# Design review: a helical minibinder against protein RnfH

Target, protein RnfH from Pseudomonadota: MSETMIHVEVVYALPQKQRLIGLDVPDGTSMLDAAKLSGIGEQFADLDLDKAPMGVFGKVVANPAGHILKPGERVEIYRPLTADPKLNRKRRAKEKASAGKASN

Starting binder, 78 residues: SNDELFRKGLNVLREDLELAKKDPEVSKKDVEAIANMMMTLIEAVGEQGIENKELLKLADELFEEIMKFVDEFEKANQ

The two are predicted to dock like this:
């Protein structure tokens, strides 16, 4: 009974595919190691876990390999942002309207 | 299904937003990460063909709240 397990989640999303994986890891597991143990890197061909920016509940972590997870934390893997959110307000409204429906 | 995965993405983003609103130490990088996730889901509507009206309504409400939060953060940090 010497090893305590904690429950954590790992999430990654692209526009075409999203995955959220829950897993149990030993207490003392780093953010980077949890991401690797989750298998999420194998589900996304272009995801390199050693280079991807990561955070916990929307808070960016500078060194995922050195960040030790707490129970219930969610590792969030981010893709590079290519546009300013404020510049996309008009595009967002247009895309929502297009996805709503086309009807006579 | 795409709808289930999209809903899970919205739930993650909602939770991140609510925690950021309560965090007196939220940083510009944190706000950018939330905005990054929002932009990914905005693109997903088209890429995944999300047509579920309830999901689109939930998404619109969340995205408006995020844009308001970003505006308020920028104003507070002038």
């Amino acid at each position: 009974m010497s090893e305590t397990m904690i429950h954590v989640e790992v999430v990654y999303a692209l526009p075409q595919k999203q995955r959220l994986i829950g897993l149990d890891v030993p207490d003392g597991t780093s953010m980077l190691d949890a991401a690797k143990l989750s298998g999420i890197g194998e589900q996304f061909a272009d995801l390199d876990l050693d280079k991807a920016p990561m955070g916990v509940f929307g808070k960016v972590v500078a060194n995922p390999a050195g960040h030790i997870l707490k129970p219930g934390e969610r590792v969030e893997i981010y893709r590079p942002l290519t546009a300013d959110p404020k510049l996309n307000r008009k595009r967002r409204a247009k895309e929502k309207a297009s996805a709503g429906k086309a009807s006579n | 299904s795409n709808d289930e995965l999209f809903r899970k993405g919205l739930n993650v983003l909602r939770e991140d937003l609510e925690l950021a609103k309560k965090d007196p130490e939220v940083s510009k990088k944190d706000v950018e990460a939330i905005a990054n996730m929002m932009m990914t889901l905005i693109e997903a509507v088209g890429e995944q063909g999300i047509e579920n009206k309830e999901l689109l309504k939930l998404a619109d409400e969340l995205f408006e709240e995020i844009m308001k939060f970003v505006d308020e953060f920028e104003k507070a940090n002038q």

The site spanned strands, loops and a helix of RnfH. Helix 1 of the binder lay against target Phe57, Gly58 and Arg74, and the loop after it reached target Lys59. Helix 2 ran past target Val60, Tyr78, Arg79 and Leu81 to the loop around Pro15. Helix 3 faced a basic stretch of the target that included Arg89, Arg92 and Lys96. All structures and binding outcomes here came from computational prediction, and none was measured in an experiment.

Each mutant was made from the best design so far and compared with it. Changes always refer to binder residues.

## 1. Glu25 to Lys and Ala33 to Gly

Changing Glu25 to Lys and Ala33 to Gly gave a mutant that scored far below the starting design. Glu25, in the loop, had grazed target Lys59, while Ala33 in helix 2 had rested on target Tyr78. The mutant could not be placed reliably on the target. Repulsion between lysines and a helix loosened by glycine were both plausible causes, but their effects could not be separated.

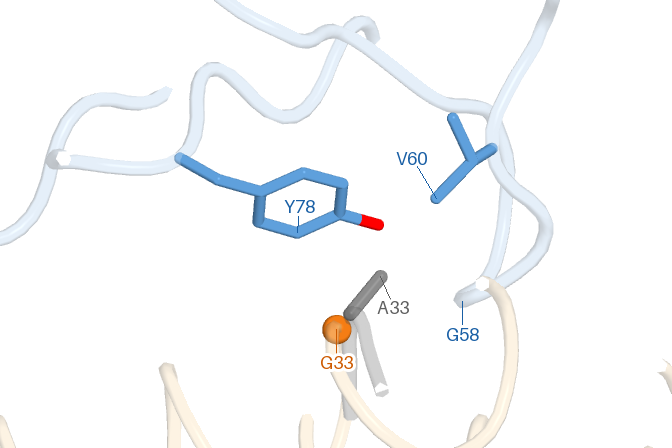
Ala33 to Gly near target Gly58, Val60 and Tyr78, with the old side chain in gray, the new one in orange and target residues in blue. Only one of the repeated predictions is pictured each time, with dashes for its possible hydrogen bonds; the text goes by what most predictions agree on, which may be fewer bonds.

## 2. Asp60 to Gln

Asp60 to Gln was predicted to diminish binding. The aspartate, in helix 3, had formed a salt bridge with target Lys96. No dependable complex emerged for the mutant, but removing a negative charge opposite this basic stretch may have accounted for the drop.

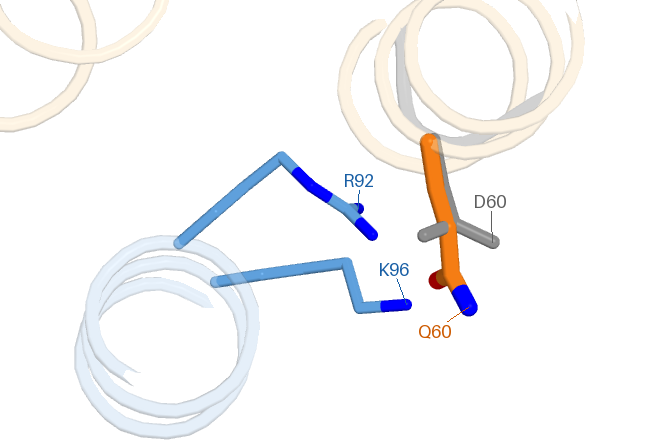
Asp60 to Gln, overlaid on the earlier design's pose, with target Arg92 and Lys96.

## 3. Ala33 to Leu

The predicted effect of Ala33 to Leu was negative. Alanine had sat against target Tyr78, and with leucine the binder's placement became uncertain. A larger hydrophobic side chain helps only where there is room for it, and helix 2 may have passed too close to the target here.

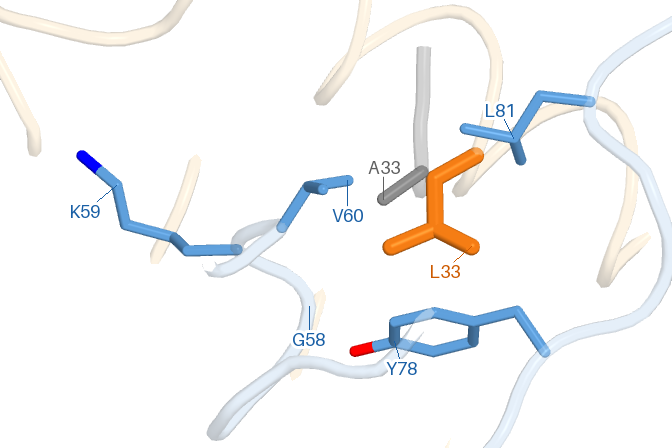
Ala33 to Leu among target Gly58, Val60, Tyr78 and Leu81.

## 4. Leu19 to Arg

With Leu19 changed to Arg, the mutant scored far above the starting design and became the best design so far. Both side chains lay against target Phe57 from helix 1. Elsewhere, binder Asn36 lost a hydrogen bond to the backbone of target Arg79. Arginine can cover an aromatic ring while keeping its charged tip in water, but the contacts did not explain so large a gain.

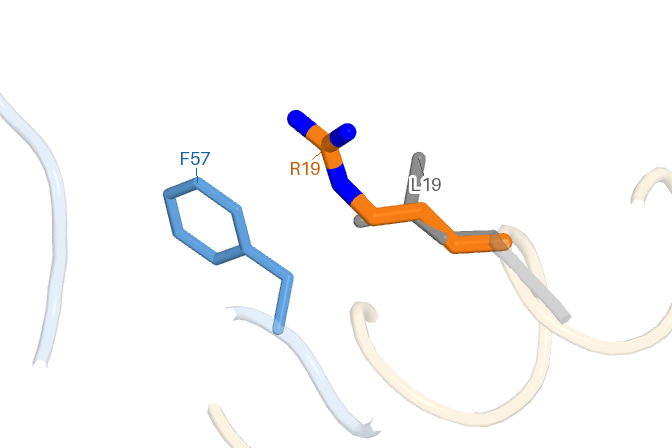
Leu19 to Arg beside target Phe57.

## 5. Glu15 to Lys and Leu41 to Arg

Together, Glu15 to Lys and Leu41 to Arg were predicted to diminish binding sharply. Glu15 in helix 1 had paired with target Arg74, whereas Leu41 in helix 2 had made no consistent contact with the target. The mutant had no trustworthy binding arrangement. Lysine may have repelled target Arg74, or the new arginine may have disturbed the packing of the binder's own helices.

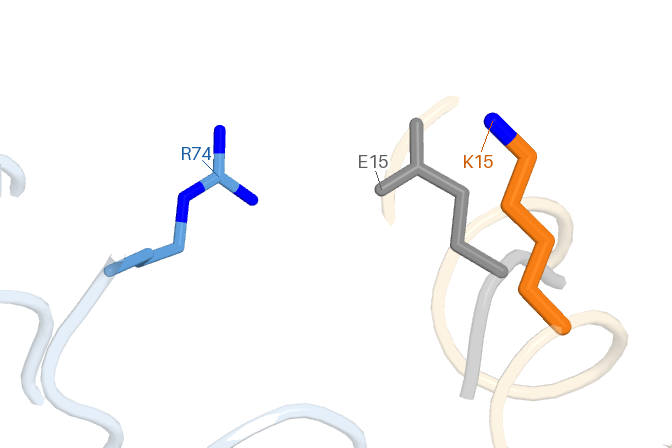
Glu15 to Lys beside target Arg74.

## 6. Glu25 to Asp and Glu32 to Ile

Glu25 to Asp with Glu32 to Ile was predicted to boost binding, and both changes were carried forward. Position 25 kept its backbone hydrogen bond to target Lys59. In helix 2, Glu32 had only brushed target Leu81, but isoleucine settled against both Leu81 and Pro85. Binder Lys29 also gained contact with target Leu81. Better coverage of this nonpolar patch seemed the likeliest explanation, although neither change was tested alone.

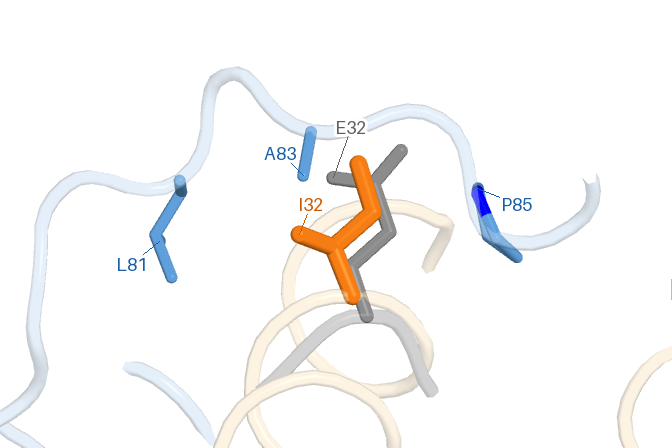
Glu32 to Ile with target Leu81, Ala83 and Pro85.

## 7. Val12 to Phe and Asn36 to Trp

The combination of Val12 to Phe and Asn36 to Trp had a strongly negative predicted effect. Val12 in helix 1 had leaned on target Arg74. Asn36 in helix 2 had made hydrogen bonds to target Asn88 and the backbone of target Pro80. The mutant's position on the target was unresolved. Either aromatic ring could have crowded the interface, and tryptophan was unlikely to reproduce the asparagine's hydrogen bonds.

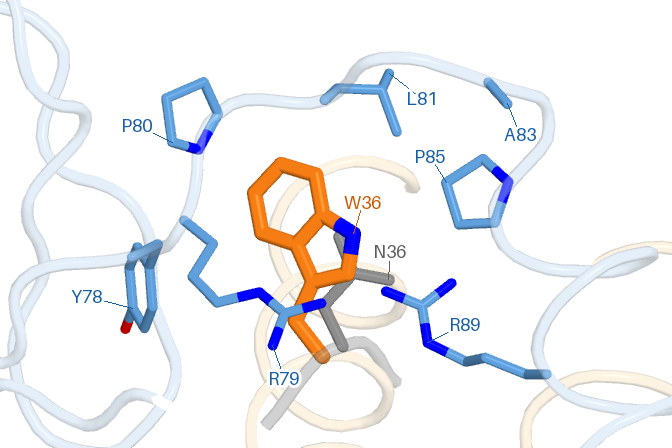
Asn36 to Trp with target Tyr78, Arg79, Pro80, Leu81 and Pro85.

## 8. Asp16 to Arg

Asp16 to Arg scored far below the best design so far. From helix 1, the aspartate had nestled against target Phe57 and Gly58, hydrogen-bonded to that glycine's backbone and formed a salt bridge with target Arg74. It also lay near target Glu76, so a positive charge could have looked attractive. No reliable complex was obtained, but arginine probably brought too much bulk and an unfavorable charge next to target Arg74.

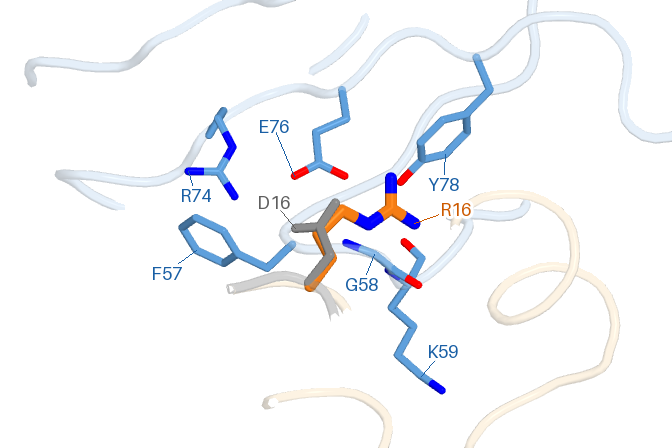
Asp16 to Arg, overlaid on the earlier design's pose, with target Phe57, Gly58, Arg74 and Glu76.

## 9. Gln48 to Leu

Changing Gln48 to Leu was predicted to diminish binding greatly. The glutamine, in helix 2, had hydrogen-bonded to the backbone of target Pro15. Leucine instead rested against target Gln16, and binder Ala35 gained contact with target Pro85. The added packing apparently could not replace the polar link, as a hydrocarbon side chain offers no hydrogen bond to a loop's exposed carbonyl.

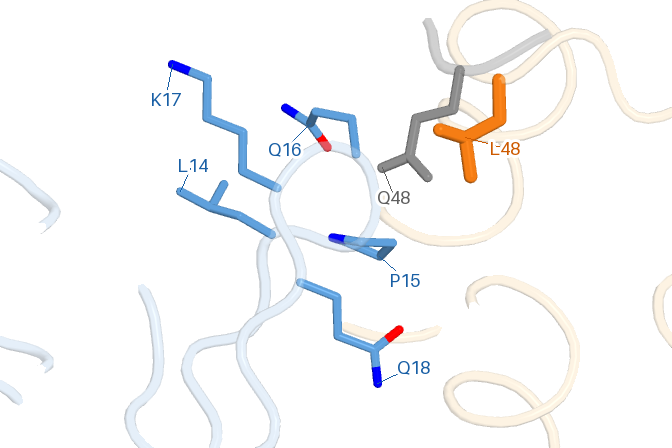
Gln48 to Leu beside target Pro15, Gln16 and Gln18.

## 10. Glu43 to Asp

For Glu43 to Asp, the predicted effect was large and negative. Glu43 in helix 2 had touched target Pro15 and formed salt bridges with target Arg79 and Arg91, despite lying near target Glu95. Aspartate kept only the proline contact. Binder Arg19 also lost its hydrogen bond to the backbone of target Phe57 and its contact with target Lys59. New packing by binder Glu15 and Ala35 did not compensate. Since the charge was unchanged, the shorter reach was the likely problem.

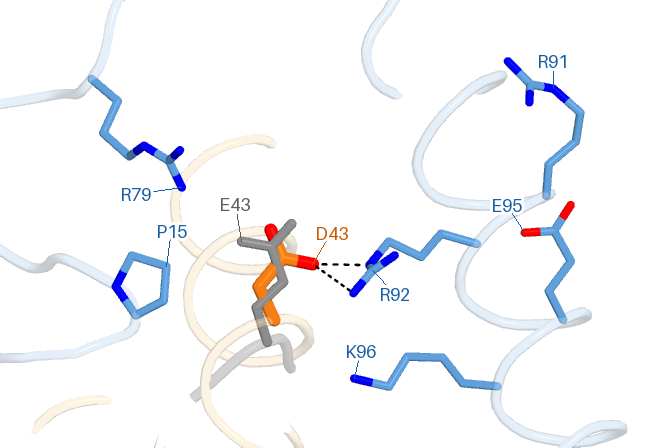
Glu43 to Asp with target Pro15, Arg79, Arg91 and Glu95.

## 11. Leu5 to Asp and Glu47 to Val

The mutant carrying Leu5 to Asp and Glu47 to Val scored above the best design so far and replaced it. Leu5 in helix 1 had scarcely reached target Gln18, whereas aspartate formed a salt bridge with the target's Arg19. In helix 2, valine kept the glutamate's contact with target Pro15 and added target Gln16.

Binder Lys8, Val12 and Leu41 gained contacts with target Leu20, Val11 and Gln18, respectively. Meanwhile, the binder's Arg19 lost its links to target Lys59 and the Phe57 backbone, and binder Lys29 left target Leu81. A closer fit along the target's N-terminal strands may have produced the gain, with either change or both contributing.

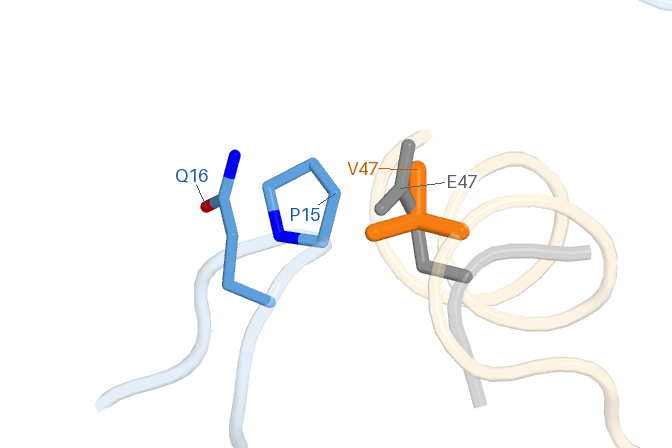
Glu47 to Val beside target Pro15 and Gln16.

## 12. Asp16 to Arg and Ile42 to Asp

Pairing Asp16 to Arg with Ile42 to Asp was predicted to diminish binding severely. Arg16 formed a salt bridge with target Glu76 and touched target Gly58 and Tyr78, but gave up the aspartate's bonds to target Arg74 and the Gly58 backbone. Binder Met37 lost contact with target Tyr78. In helix 2, Asp42 added a salt bridge to the existing contact with target Arg92, while approaching the like-charged target Glu95. The new bridges thus did not rescue a change at position 16 that had already been costly alone, and the share due to Asp42 remained unknown.

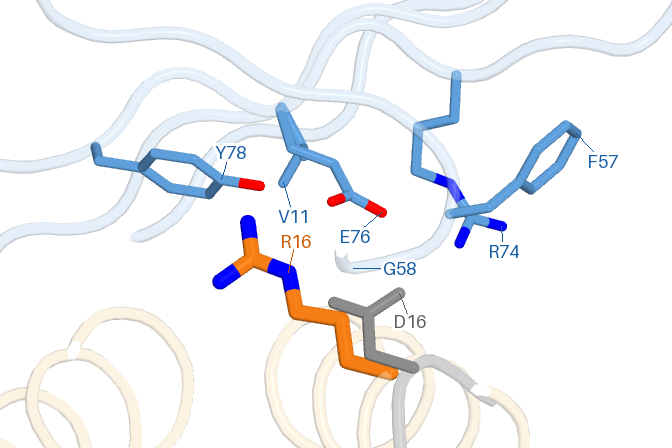
Asp16 to Arg among target Gly58, Arg74, Glu76 and Tyr78.

## 13. Gly9 to Phe

Gly9 to Phe scored about level with the best design so far and was not kept. Glycine, in helix 1, had no stable target contact, while the ring reached target Val11, Ala13 and Gln18. Binder Leu41 lost its contact with that glutamine. Binder Arg19 regained its hydrogen bond to the backbone of target Phe57 but came up against the like-charged target Lys59. There was evidently room for a ring, yet filling it brought no net predicted benefit.

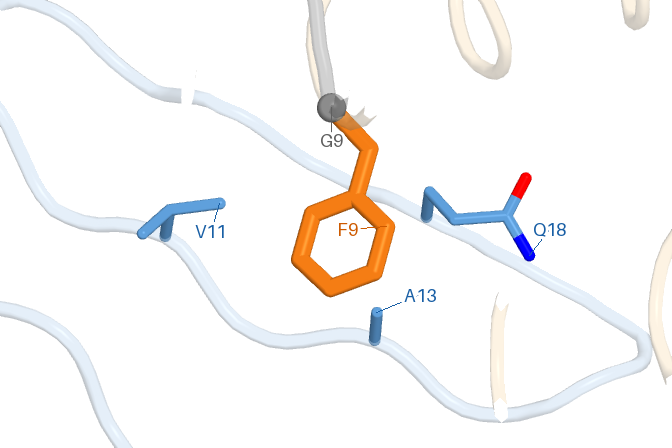
Gly9 to Phe with target Val11, Ala13 and Gln18.

## 14. Asp5 to Glu and Arg19 to Leu

Asp5 to Glu with Arg19 to Leu left predicted binding about the same, and neither change was adopted. Glu5 touched the target's Arg19 without the aspartate's salt bridge. Binder Leu19 lay on target Phe57 as arginine had. Binder Phe63 and Met67 gained packing around target Asn88, while binder Met39 lost target Arg92. Reversing the large improvement from mutant 4 might have been expected to hurt, so arginine's advantage may have depended on the surrounding sequence.

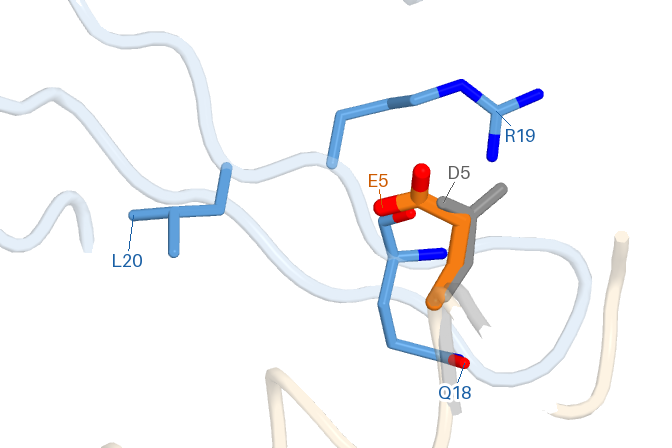
Asp5 to Glu beside target Gln18, Arg19 and Leu20.

## 15. Phe6 to Tyr and Gly9 to Phe

The predicted effect of Phe6 to Tyr with Gly9 to Phe was roughly neutral, so the best design so far stood. Either ring at position 6 only skimmed target Gln18. Phe9 spread over target Val11, Tyr12, Ala13, Gln18 and Arg19, while binder Lys8 lost contact with target Leu20. As in mutant 13, extra packing from this part of helix 1 did not translate into a predicted gain.

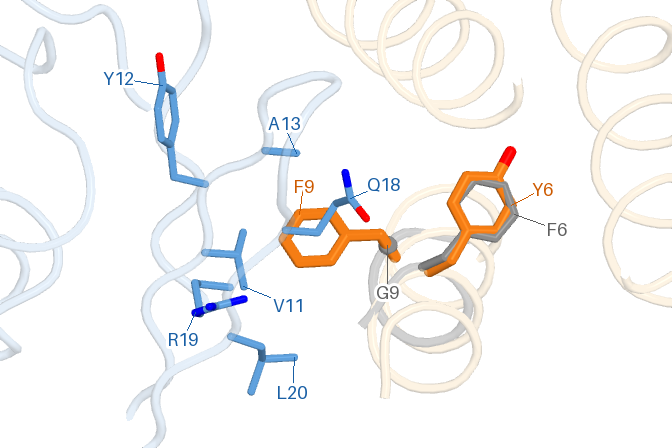
Gly9 to Phe and Phe6 to Tyr with target Val11, Tyr12, Ala13, Gln18 and Arg19.

## 16. Asp30 to Glu

With Asp30 changed to Glu, the mutant scored far below the best design so far. Both acids, early in helix 2, formed a salt bridge with target Lys59, but glutamate touched target Gly58 and lost the hydrogen bond to the backbone of target Val60. Binder Asp16 and Asp25 also lost their hydrogen bonds with target Gly58 and Lys59, respectively. One extra methylene appeared to unsettle the whole network along this target loop.

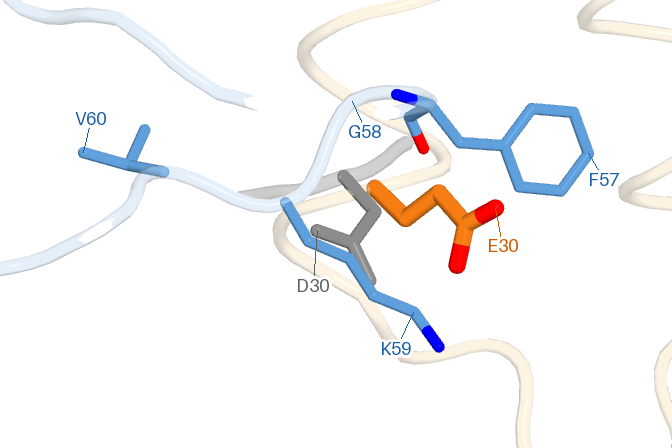
Asp30 to Glu beside target Phe57, Gly58, Lys59 and Val60.

## 17. Glu74 to Arg

Glu74 to Arg made little difference to predicted binding and was not retained. The glutamate, in helix 3, had sat near the like-charged target Asp84, and arginine found no lasting partner. Any relief of repulsion may have been offset by the loss of binder Asp71's salt bridge with target Arg89 and binder Met39's contact with target Asn88.

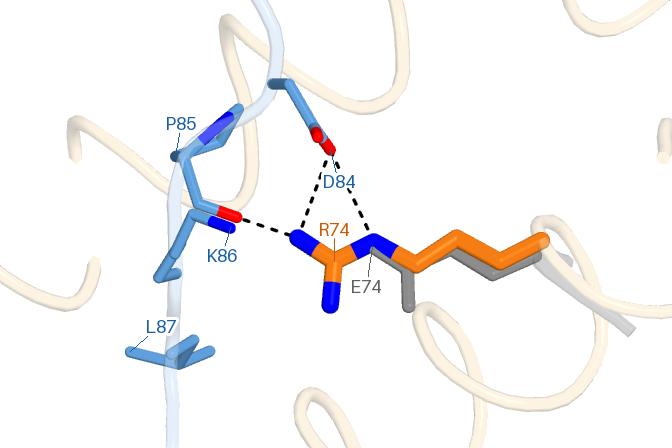
Glu74 to Arg near target Asp84, Pro85 and Lys86.

## 18. Asp71 to Pro

Asp71 to Pro had a strongly negative predicted effect. The aspartate had paired with target Arg89, and the mutant could not be positioned with confidence. Mutant 17 had lost the same bridge at little net cost, so distortion of helix 3 was the likelier cause. Proline lacks the backbone amide hydrogen that a regular helix needs.

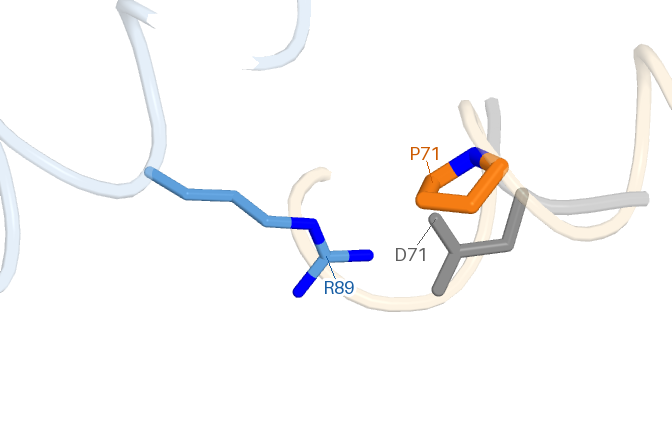
Asp71 to Pro, overlaid on the earlier design's pose, with target Arg89.

## 19. Ile34 to Lys

Changing Ile34 to Lys was predicted to diminish binding steeply. The isoleucine, in helix 2, had made only marginal contact with target Gly58, and the mutant gave no reliable complex. So slight a contact did not explain the loss. Lysine may have put a charge in a sheltered position that supported the binder's fold.

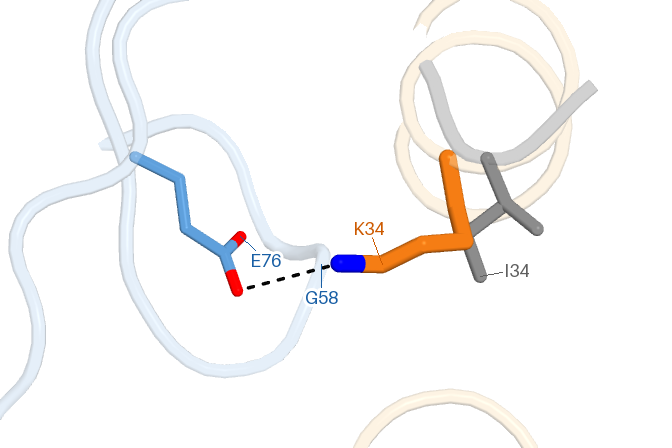
Ile34 to Lys near target Gly58 and Glu76.

## The best design and what the predictions favor

Mutant 11 was the best design overall, scoring far above the start with a confidently predicted interface. It carried Leu5 to Asp, Leu19 to Arg, Glu25 to Asp, Glu32 to Ile and Glu47 to Val.

Final sequence: SNDEDFRKGLNVLREDLERAKKDPDVSKKDVIAIANMMMTLIEAVGVQGIENKELLKLADELFEEIMKFVDEFEKANQ

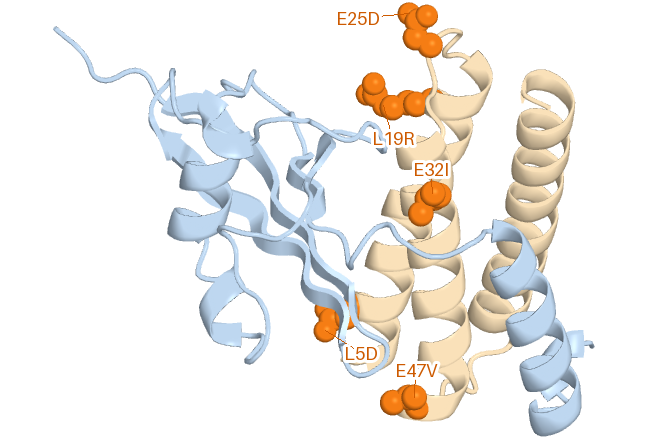
The whole final complex, with the target in pale blue, the binder in pale orange and side chains that differ from the start as orange spheres.

The predictions favored precisely placed acids facing the target's basic residues. The clearest cases were binder Asp16 at target Arg74 and binder Asp30 at target Lys59, each also hydrogen-bonded to the target backbone. Length mattered in both directions, with aspartate preferred at binder position 30 and glutamate at 43, although Glu43's salt bridges were absent from the final model. Binder Gln48 supplied hydrogen bonds to the target's Pro15 loop, and binder Asp60 and Asp71 ended up paired with target Arg92 and Arg89.

Between these polar anchors, the favored packing was compact: binder Ala33 and Met37 on target Tyr78, binder Ile32 on target Leu81 and Pro85, and binder Thr40, Ala44 and Val47 around target Pro15. Support for binder Asp5, Asp25, Ile32 and Val47 came only from paired changes. Binder Arg19 on target Phe57 gave the one large gain, though leucine served about as well in a later sequence. Binder positions 6, 9 and 74 tolerated the changes tried without benefit.

For the binder, the predictions argued against arginine at 16, extra bulk at 33, lysine at 34, a nonpolar replacement at 48, loss of the acid at 60 and proline in helix 3. Above all, they favored preserving the side-chain hydrogen bonds from positions 16, 30 and 48 to the target's loop backbones over trading them for new packing or another salt bridge.